# Designing a minibinder against a Nocardia CHAP domain-containing protein

The target is a CHAP domain-containing protein from an unclassified Nocardia, possibly one domain of it.

Target sequence: MEKRPYNISDAWCASFASWLWEKAGYKVNWTNKNYVPSIWSDAKRMGLAANAANAQPGDMIIFDWQGDGNPDHVGIVESVNGNSITTIEGNSSDAIRRNNYRVGTSSLVGVVKPPPAGTQAQNVAV

Starting binder sequence: MTEEEKRKKEAGMEAAVGIAIDIYLNGNPKPLPKLLTIMADSGITKEEFEEFQKEVDKKIEELRS

Computed backbone of the complex, before any changes:
Amino acid sequence: MEKRPYNISDAWCASFASWLWEKAGYKVNWTNKNYVPSIWSDAKRMGLAANAANAQPGDMIIFDWQGDGNPDHVGIVESVNGNSITTIEGNSSDAIRRNNYRVGTSSLVGVVKPPPAGTQAQNVAV
Amino acid sequence: MTEEEKRKKEAGMEAAVGIAIDIYLNGNPKPLPKLLTIMADSGITKEEFEEFQKEVDKKIEELRS
Repeated sequence: MEKRPYNISDAWCASFASWLWEKAGYKVNWTNKNYVPSIWSDAKRMGLAANAANAQPGDMIIFDWQGDGNPDHVGIVESVNGNSITTIEGNSSDAIRRNNYRVGTSSLVGVVKPPPAGTQAQNVAV
Repeated sequence: MTEEEKRKKEAGMEAAVGIAIDIYLNGNPKPLPKLLTIMADSGITKEEFEEFQKEVDKKIEELRS
């Protein structure tokens, strides 16, 4: 298992985002809710992945800070104003912090849209 | 951290727990951005977030029993 660049061996940014979605009632059957690459991979397979231009409050927002094609950070969208996205991120300087990004920022991979209320998003048939 | 900052953080944590419970009970995700705003404004650490999670889950379990 590769270590993240943030000097933390687990992805509590991922645990932060997925737990909050769970409490919000979003029903998603994640493969590994504590691992950003798994969250993004699941989101693409489930049809929940979208361009950051489609960001809305409550969406997960996915980053690749290392630029290696392997997403490495996740937060939740607090608000959007034009092309300016305000996020709340776990594991930002070892805290929950507000950050701002523009649509088109190279580290910004995309967003994950919550499934409609009362529906279950599934990654695979079982 | 000053005593005022500590008191403000504790109030923010308490408010965040209340909002999380309300979201859960109503099945309504709309207050989620407000919950996030409070947590960020309070400067919640990883350890404090873990305590927040435990408190929310405990209160939900109490409501289910």

All structures and binding effects described here come from computation, not from measurement.

## Step 1: F52->L

With F52->L in the binder's third helix, computed binding goes up. Leucine rests against the target's W19 just as phenylalanine does, so this contact appears not to need an aromatic ring. Elsewhere, the binder's L35 gains contact with target L20, while its I60 eases away from target K23. The smaller side chain may let the helices settle differently. This design becomes the baseline.

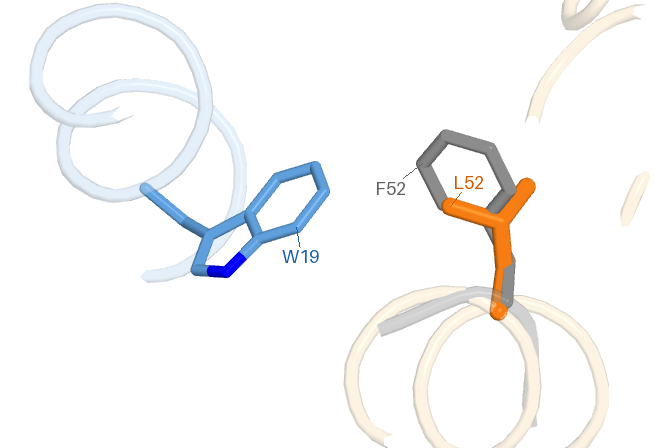
F52->L beside target W19, with the old side chain in gray, the new one in orange and target residues in blue. Here and below, any dashes link polar atoms that lie close in one sampled model; the description keeps to bonds found in a majority of the models.

## Step 2: L35->Y and F49->L

Together, L35->Y and F49->L send computed binding sharply down. In the baseline, L35 lies against target L20, and F49 sits among target W12, F16, W19 and I96. The variant cannot be placed reliably, so its contacts are unknown. Leucine may underfill the aromatic cluster, or tyrosine may crowd L20. Neither change is kept.

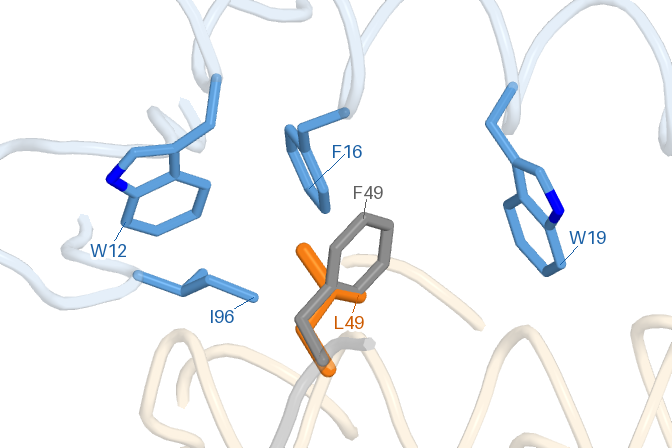
F49->L among target W12, F16, W19 and I96.

## Step 3: D57->N and I60->A

The design with D57->N and I60->A, both in the third helix, is inferior by the score. D57 forms a salt bridge with target K23, whereas neutral asparagine offers only a hydrogen bond. I60 grazes the same lysine, and alanine makes no lasting contact. The lost charge pairing is a plausible cause, though the two effects cannot be separated. The baseline stands.

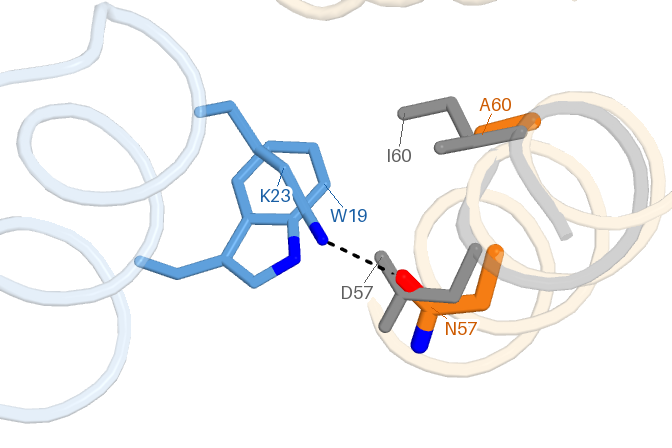
D57->N and I60->A near target W19 and K23.

## Step 4: E14->R and T37->S

Computed binding rises with E14->R and T37->S. Position 14, in the first helix, stays off the target with either residue. In the second helix, T37 hydrogen-bonds to target E78, and serine keeps that bond while adding one to target R98. Shedding a methyl group may free the hydroxyl to serve both, although the charge reversal at 14 could also contribute. Both changes enter the baseline.

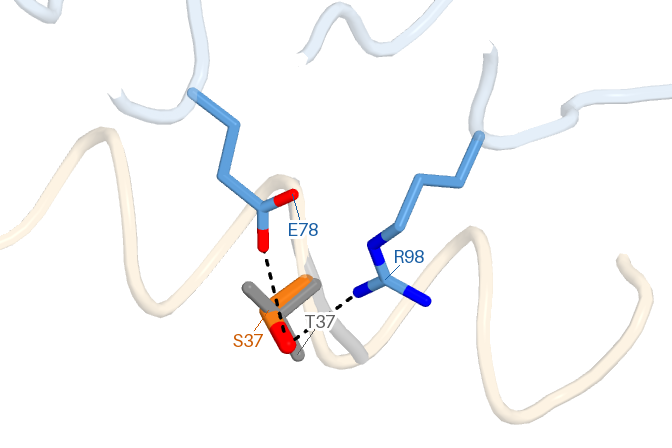
T37->S with target E78 and R98.

## Step 5: P33->E and S37->G

Pairing P33->E with S37->G lowers computed binding. Glycine has no hydroxyl, so the hydrogen bonds to target E78 and R98 disappear, and it also tends to loosen a helix. P33 brushes target P57 and E78, while glutamate brushes only E78, whose negative charge it shares. The binder's L32 also loses target L20. Either change could be responsible, and both are dropped.

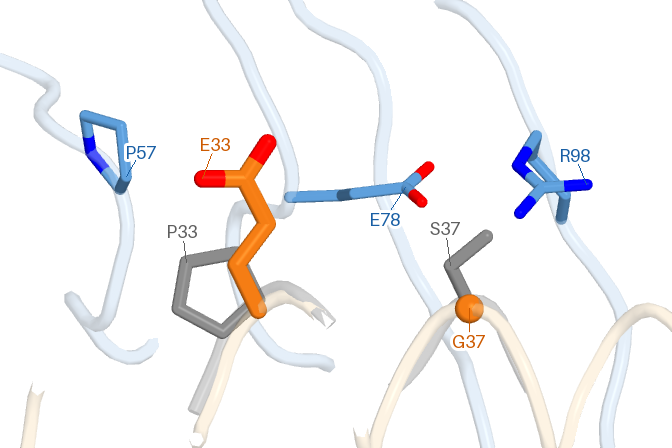
S37->G and P33->E near target P57, E78 and R98.

## Step 6: L36->A

L36->A, in the second helix, is superior by the score. Leucine contacts I76 and I88 in the target's strands, and alanine reaches only I88. Its neighbors, however, gain: the binder's P29 and L32 now meet target A24, and P33 meets target P57. A smaller side chain probably lets the helix seat more closely. That seems to outweigh losing S37's bond to target R98 and the contact of binder Y24 with target K23. A36 is carried forward.

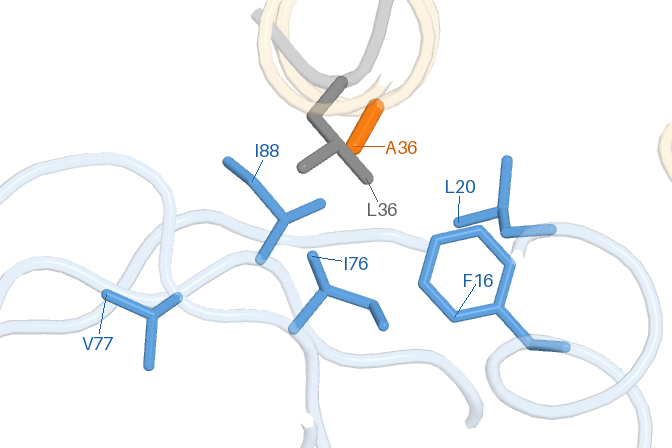
L36->A with target F16, L20, I76, V77 and I88.

## Step 7: P29->N

Computed binding falls steeply with P29->N. Proline, early in the second helix, rests against target A24 and Y26, and the asparagine variant yields no dependable arrangement on the target. Proline's ring both presents a nonpolar surface and restrains the backbone, and either property may be what is missed. The baseline keeps P29.

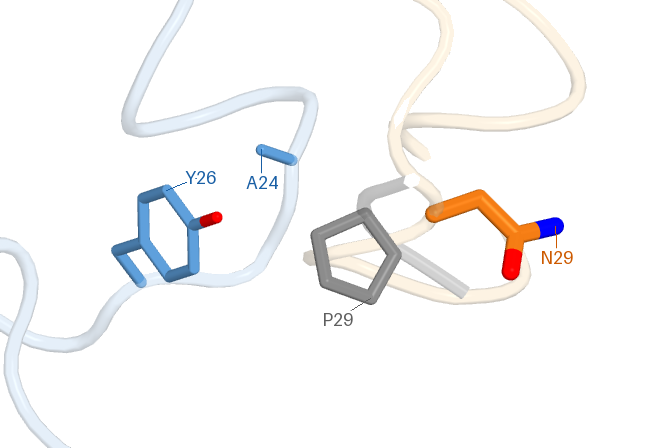
P29->N beside target A24 and Y26, with the variant laid onto the earlier design's pose.

## Step 8: L32->M and I44->L

L32->M and I44->L together take computed binding up. Methionine keeps leucine's contacts with target L20 and A24 and extends to target G58, as suits a longer, flexible chain. In the loop after the second helix, L44 behaves like I44, leaning on target I96 and sharing a backbone-to-backbone hydrogen bond with it. The binder's L52 leaves target W19. The added reach at 32 is the visible gain, but it is not tested alone. Both changes are adopted.

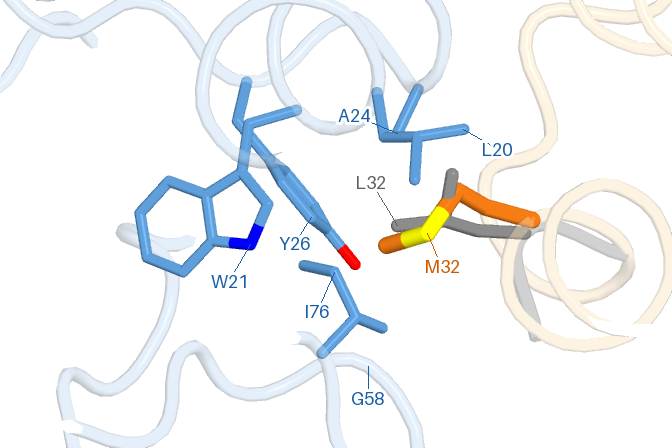
L32->M among target L20, W21, A24, Y26, G58 and I76.

## Step 9: I21->T and M32->L

With I21->T and M32->L, computed binding goes down. Leucine again touches target L20 and A24 but falls short of G58. The binder's M39 loses target L20, and D57 loses a hydrogen bond it makes to target W19 in the baseline, although binder Y24 and L52 regain their earlier contacts. This fits a preference for methionine. Position 21 has no stable target contact, but a polar threonine there might disturb the binder's own fold. The baseline is unchanged.

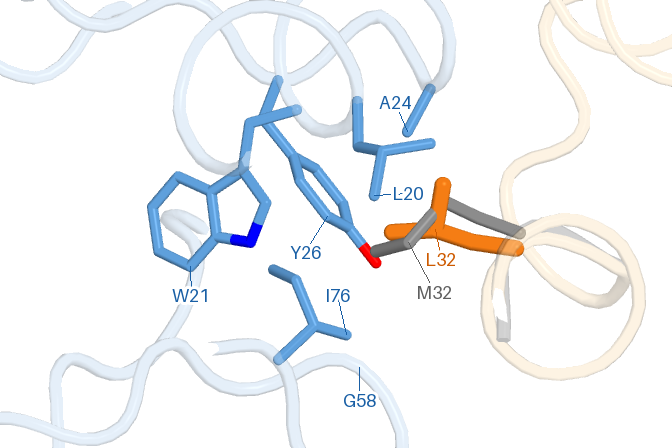
M32->L among target L20, W21, A24, Y26, G58 and I76.

## Step 10: Q53->K and E55->K

Q53->K and E55->K, in the third helix, leave computed binding about level. Lysine lies against target W19 as glutamine does, presumably through the nonpolar stem both possess. Position 55 stays clear of the target either way. D57's hydrogen bond to target W19 vanishes without evident cost. Neither lysine is retained.

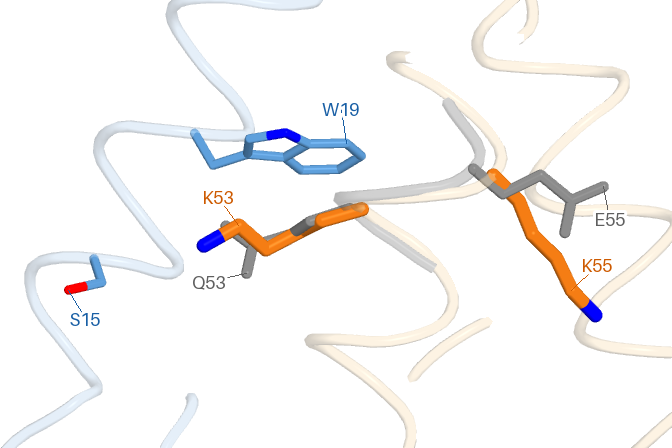
Q53->K and E55->K with target S15 and W19.

## Step 11: A40->I and F49->Y

The variant carrying A40->I and F49->Y is far inferior by the score. Isoleucine keeps alanine's contacts with target I88, I96 and R97 and adds R98. Tyrosine keeps target W12, F16 and I96 but loses W19. Although binder A36 picks up target L20, both M39 and L44 part from target I96, and L44's backbone hydrogen bond breaks. Extra bulk at either changed position may pry this region open. Both changes are discarded.

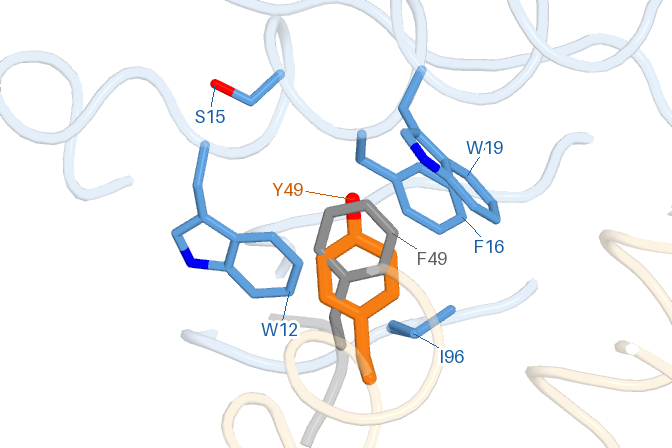
F49->Y among target W12, S15, F16, W19 and I96.

## Step 12: D41->N and V56->I

Computed binding holds roughly steady under D41->N and V56->I. The salt bridge from D41 to target R98 becomes a hydrogen bond, and isoleucine covers target W19 as valine does. The binder's M39 trades target L20 for W19. The charge at 41 thus seems dispensable, unless the larger residue at 56 compensates. The baseline keeps D41 and V56.

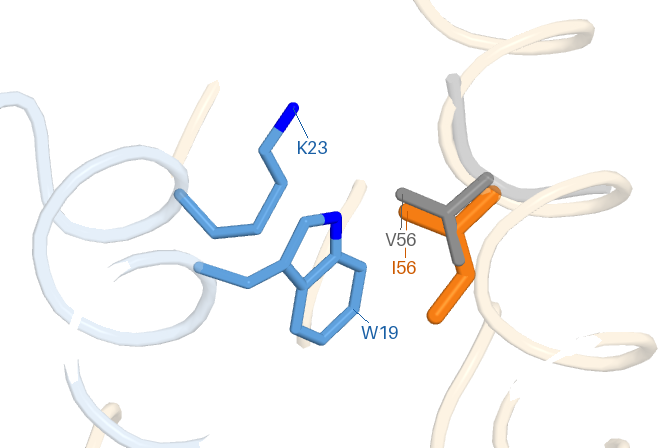
V56->I beside target W19 and K23.

## Step 13: P29->R and D41->N

A large drop in computed binding follows P29->R with D41->N. Arginine retains proline's contacts with target A24 and Y26 and even hydrogen-bonds to the backbone of target A24 and G25. N41 again replaces the salt bridge to target R98 with a hydrogen bond, and D57 loses its bond to target W19. Since N41 is tolerated in step 12, suspicion falls on position 29. The contacts there do not explain the drop, but losing proline's rigidity would fit both this result and step 7. The variant is set aside.

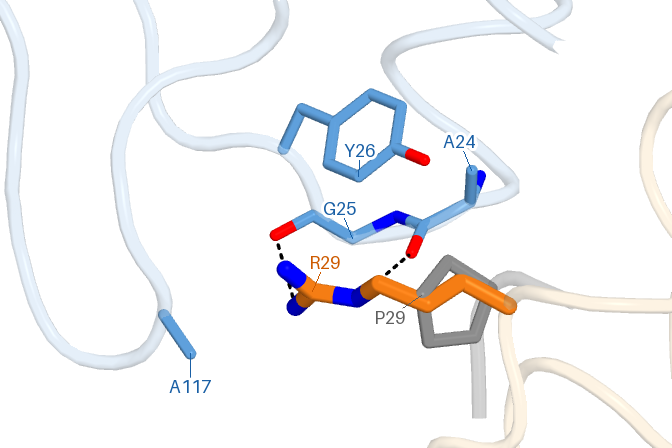
P29->R with target A24, G25, Y26 and A117.

## Step 14: T2->S

T2->S makes no appreciable difference to computed binding. The residue lies at the binder's N-terminal end, and neither of these similar side chains engages the target. T2 stays.

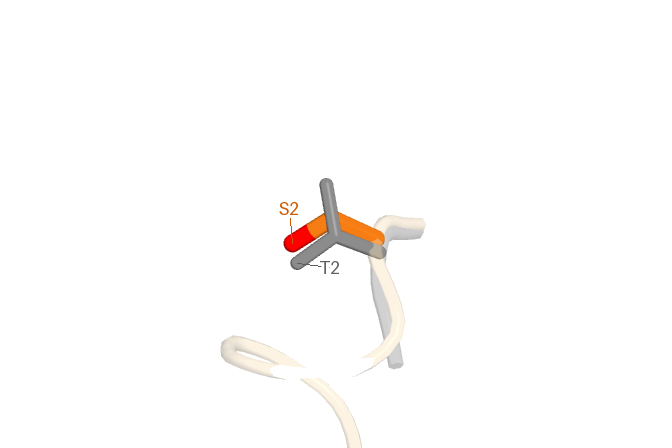
T2->S, with no target residue close enough to be drawn.

## Step 15: D41->A and D57->Y

Combining D41->A with D57->Y drives computed binding far down. In the baseline, D41 pairs with target R98, while D57 pairs with target K23 and hydrogen-bonds to W19. No trustworthy complex emerges for the variant. Neither replacement can form a salt bridge, and tyrosine adds considerable bulk, but their shares of the loss are unknown. Both aspartates remain.

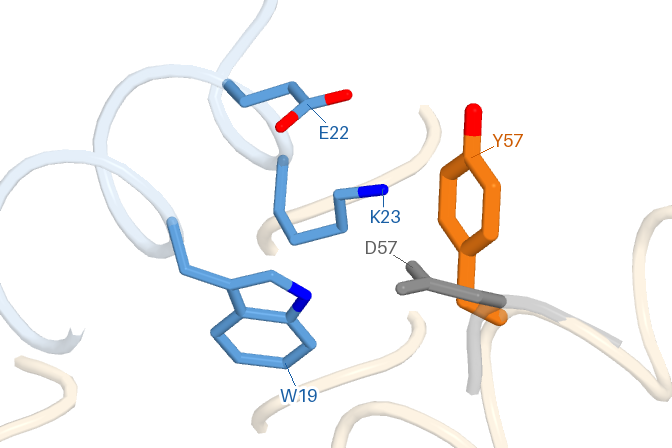
D57->Y near target W19, E22 and K23, with the variant laid onto the earlier design's pose.

## Step 16: Q53->K and D57->E

By the score, Q53->K with D57->E is on a par with the baseline. K53 keeps the contact with target W19, and glutamate reproduces both the hydrogen bond to W19 and the salt bridge to target K23. The binder's M39 slips off target L20. Position 57 seems to accept either length of acidic side chain. Neither change is carried forward.

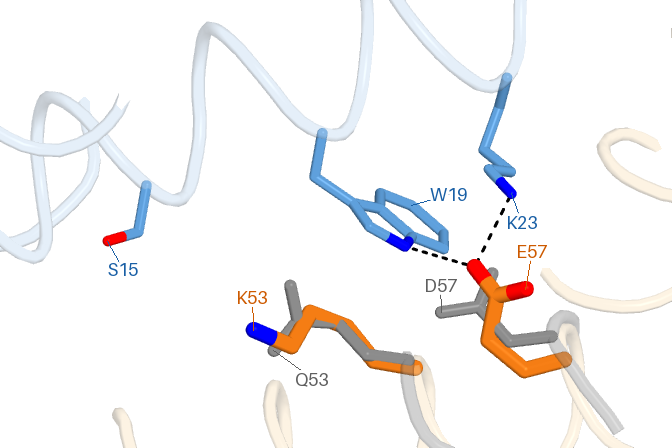
D57->E and Q53->K with target S15, W19 and K23.

## Step 17: Q53->K

On its own, Q53->K leaves computed binding essentially where it is. Lysine again takes glutamine's place against target W19, and D57's hydrogen bond to that tryptophan lapses. This suggests that the bond matters little, and that the partner changes in steps 10 and 16 are also close to neutral. Q53 is kept.

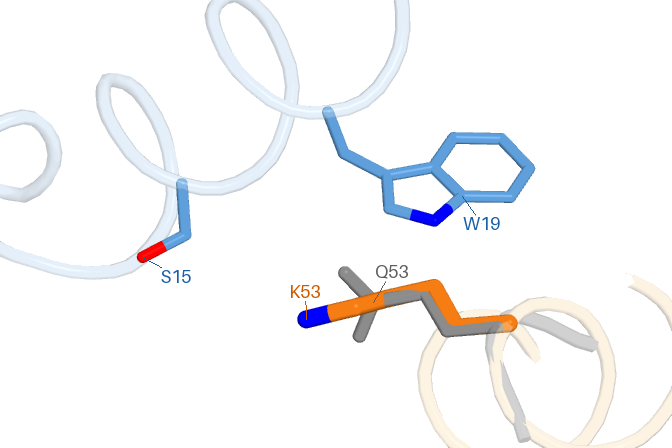
Q53->K beside target S15 and W19.

## Step 18: M32->V and I60->Q

M32->V with I60->Q proves greatly inferior by the score. Of methionine's target partners, L20, A24 and G58, short, branched valine reaches only A24. Glutamine turns I60's faint touch on target K23 into a hydrogen bond, while M39 loses target L20 and D57 its bond to W19. Underfilling at 32 is the likelier cause, in line with steps 8 and 9, though it is not isolated. The baseline stands.

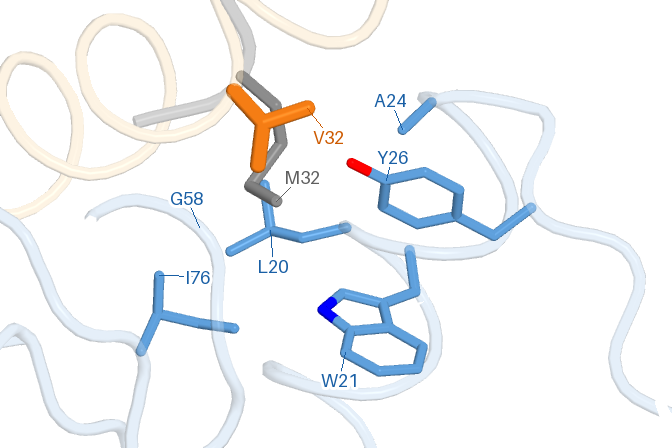
M32->V among target L20, W21, A24, Y26, G58 and I76.

## The resulting design

The best design overall comes from step 8 and carries E14->R, L32->M, L36->A, T37->S, I44->L and F52->L. Its computed binding is far above that of the start, and its interface is predicted with confidence.

Final binder sequence: MTEEEKRKKEAGMRAAVGIAIDIYLNGNPKPMPKLASIMADSGLTKEEFEELQKEVDKKIEELRS

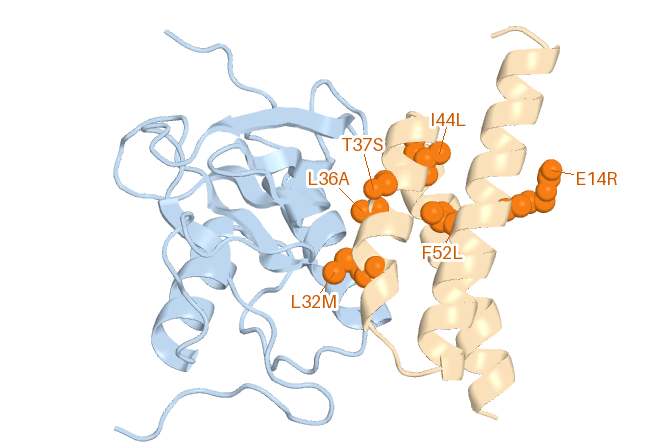
The whole final complex, with the target in pale blue, the binder in pale orange and side chains that differ from the start as orange spheres.

## What this target wants from a binder

The predictions favor a largely nonpolar interface carried by the binder's second and third helices. Along the second, they favor proline at 29 against target A24 and Y26, and a long, flexible methionine at 32 spanning target L20, A24 and G58. L35 and M39 add nonpolar cover over target L20, while small alanines at 36 and 40 face target I88. The following loop holds target I96 through the side chain and backbone of residue 44. On the third helix, phenylalanine at 49 fills the target's W12, F16, W19 and I96 cluster, leucine is preferred to phenylalanine at 52, and positions 53 and 56 tolerate some variety against target W19.

Around this core, the favored designs offer a hydroxyl at 37 for target E78, aspartate or asparagine at 41 for target R98, and an acid at 57 for target K23. Binder K46 pairs with target D10, though it is never varied.

The predictions argue most directly against replacing P29 or having bulky leucine at 36. With less certainty, because these changes come in pairs, they also disfavor shortening 32, enlarging 35 or 40, altering F49, putting glycine at 37 and removing the charge at 57. An added hydrogen bond is no guarantee of better computed binding, and a smaller side chain can help when its neighbors gain contact.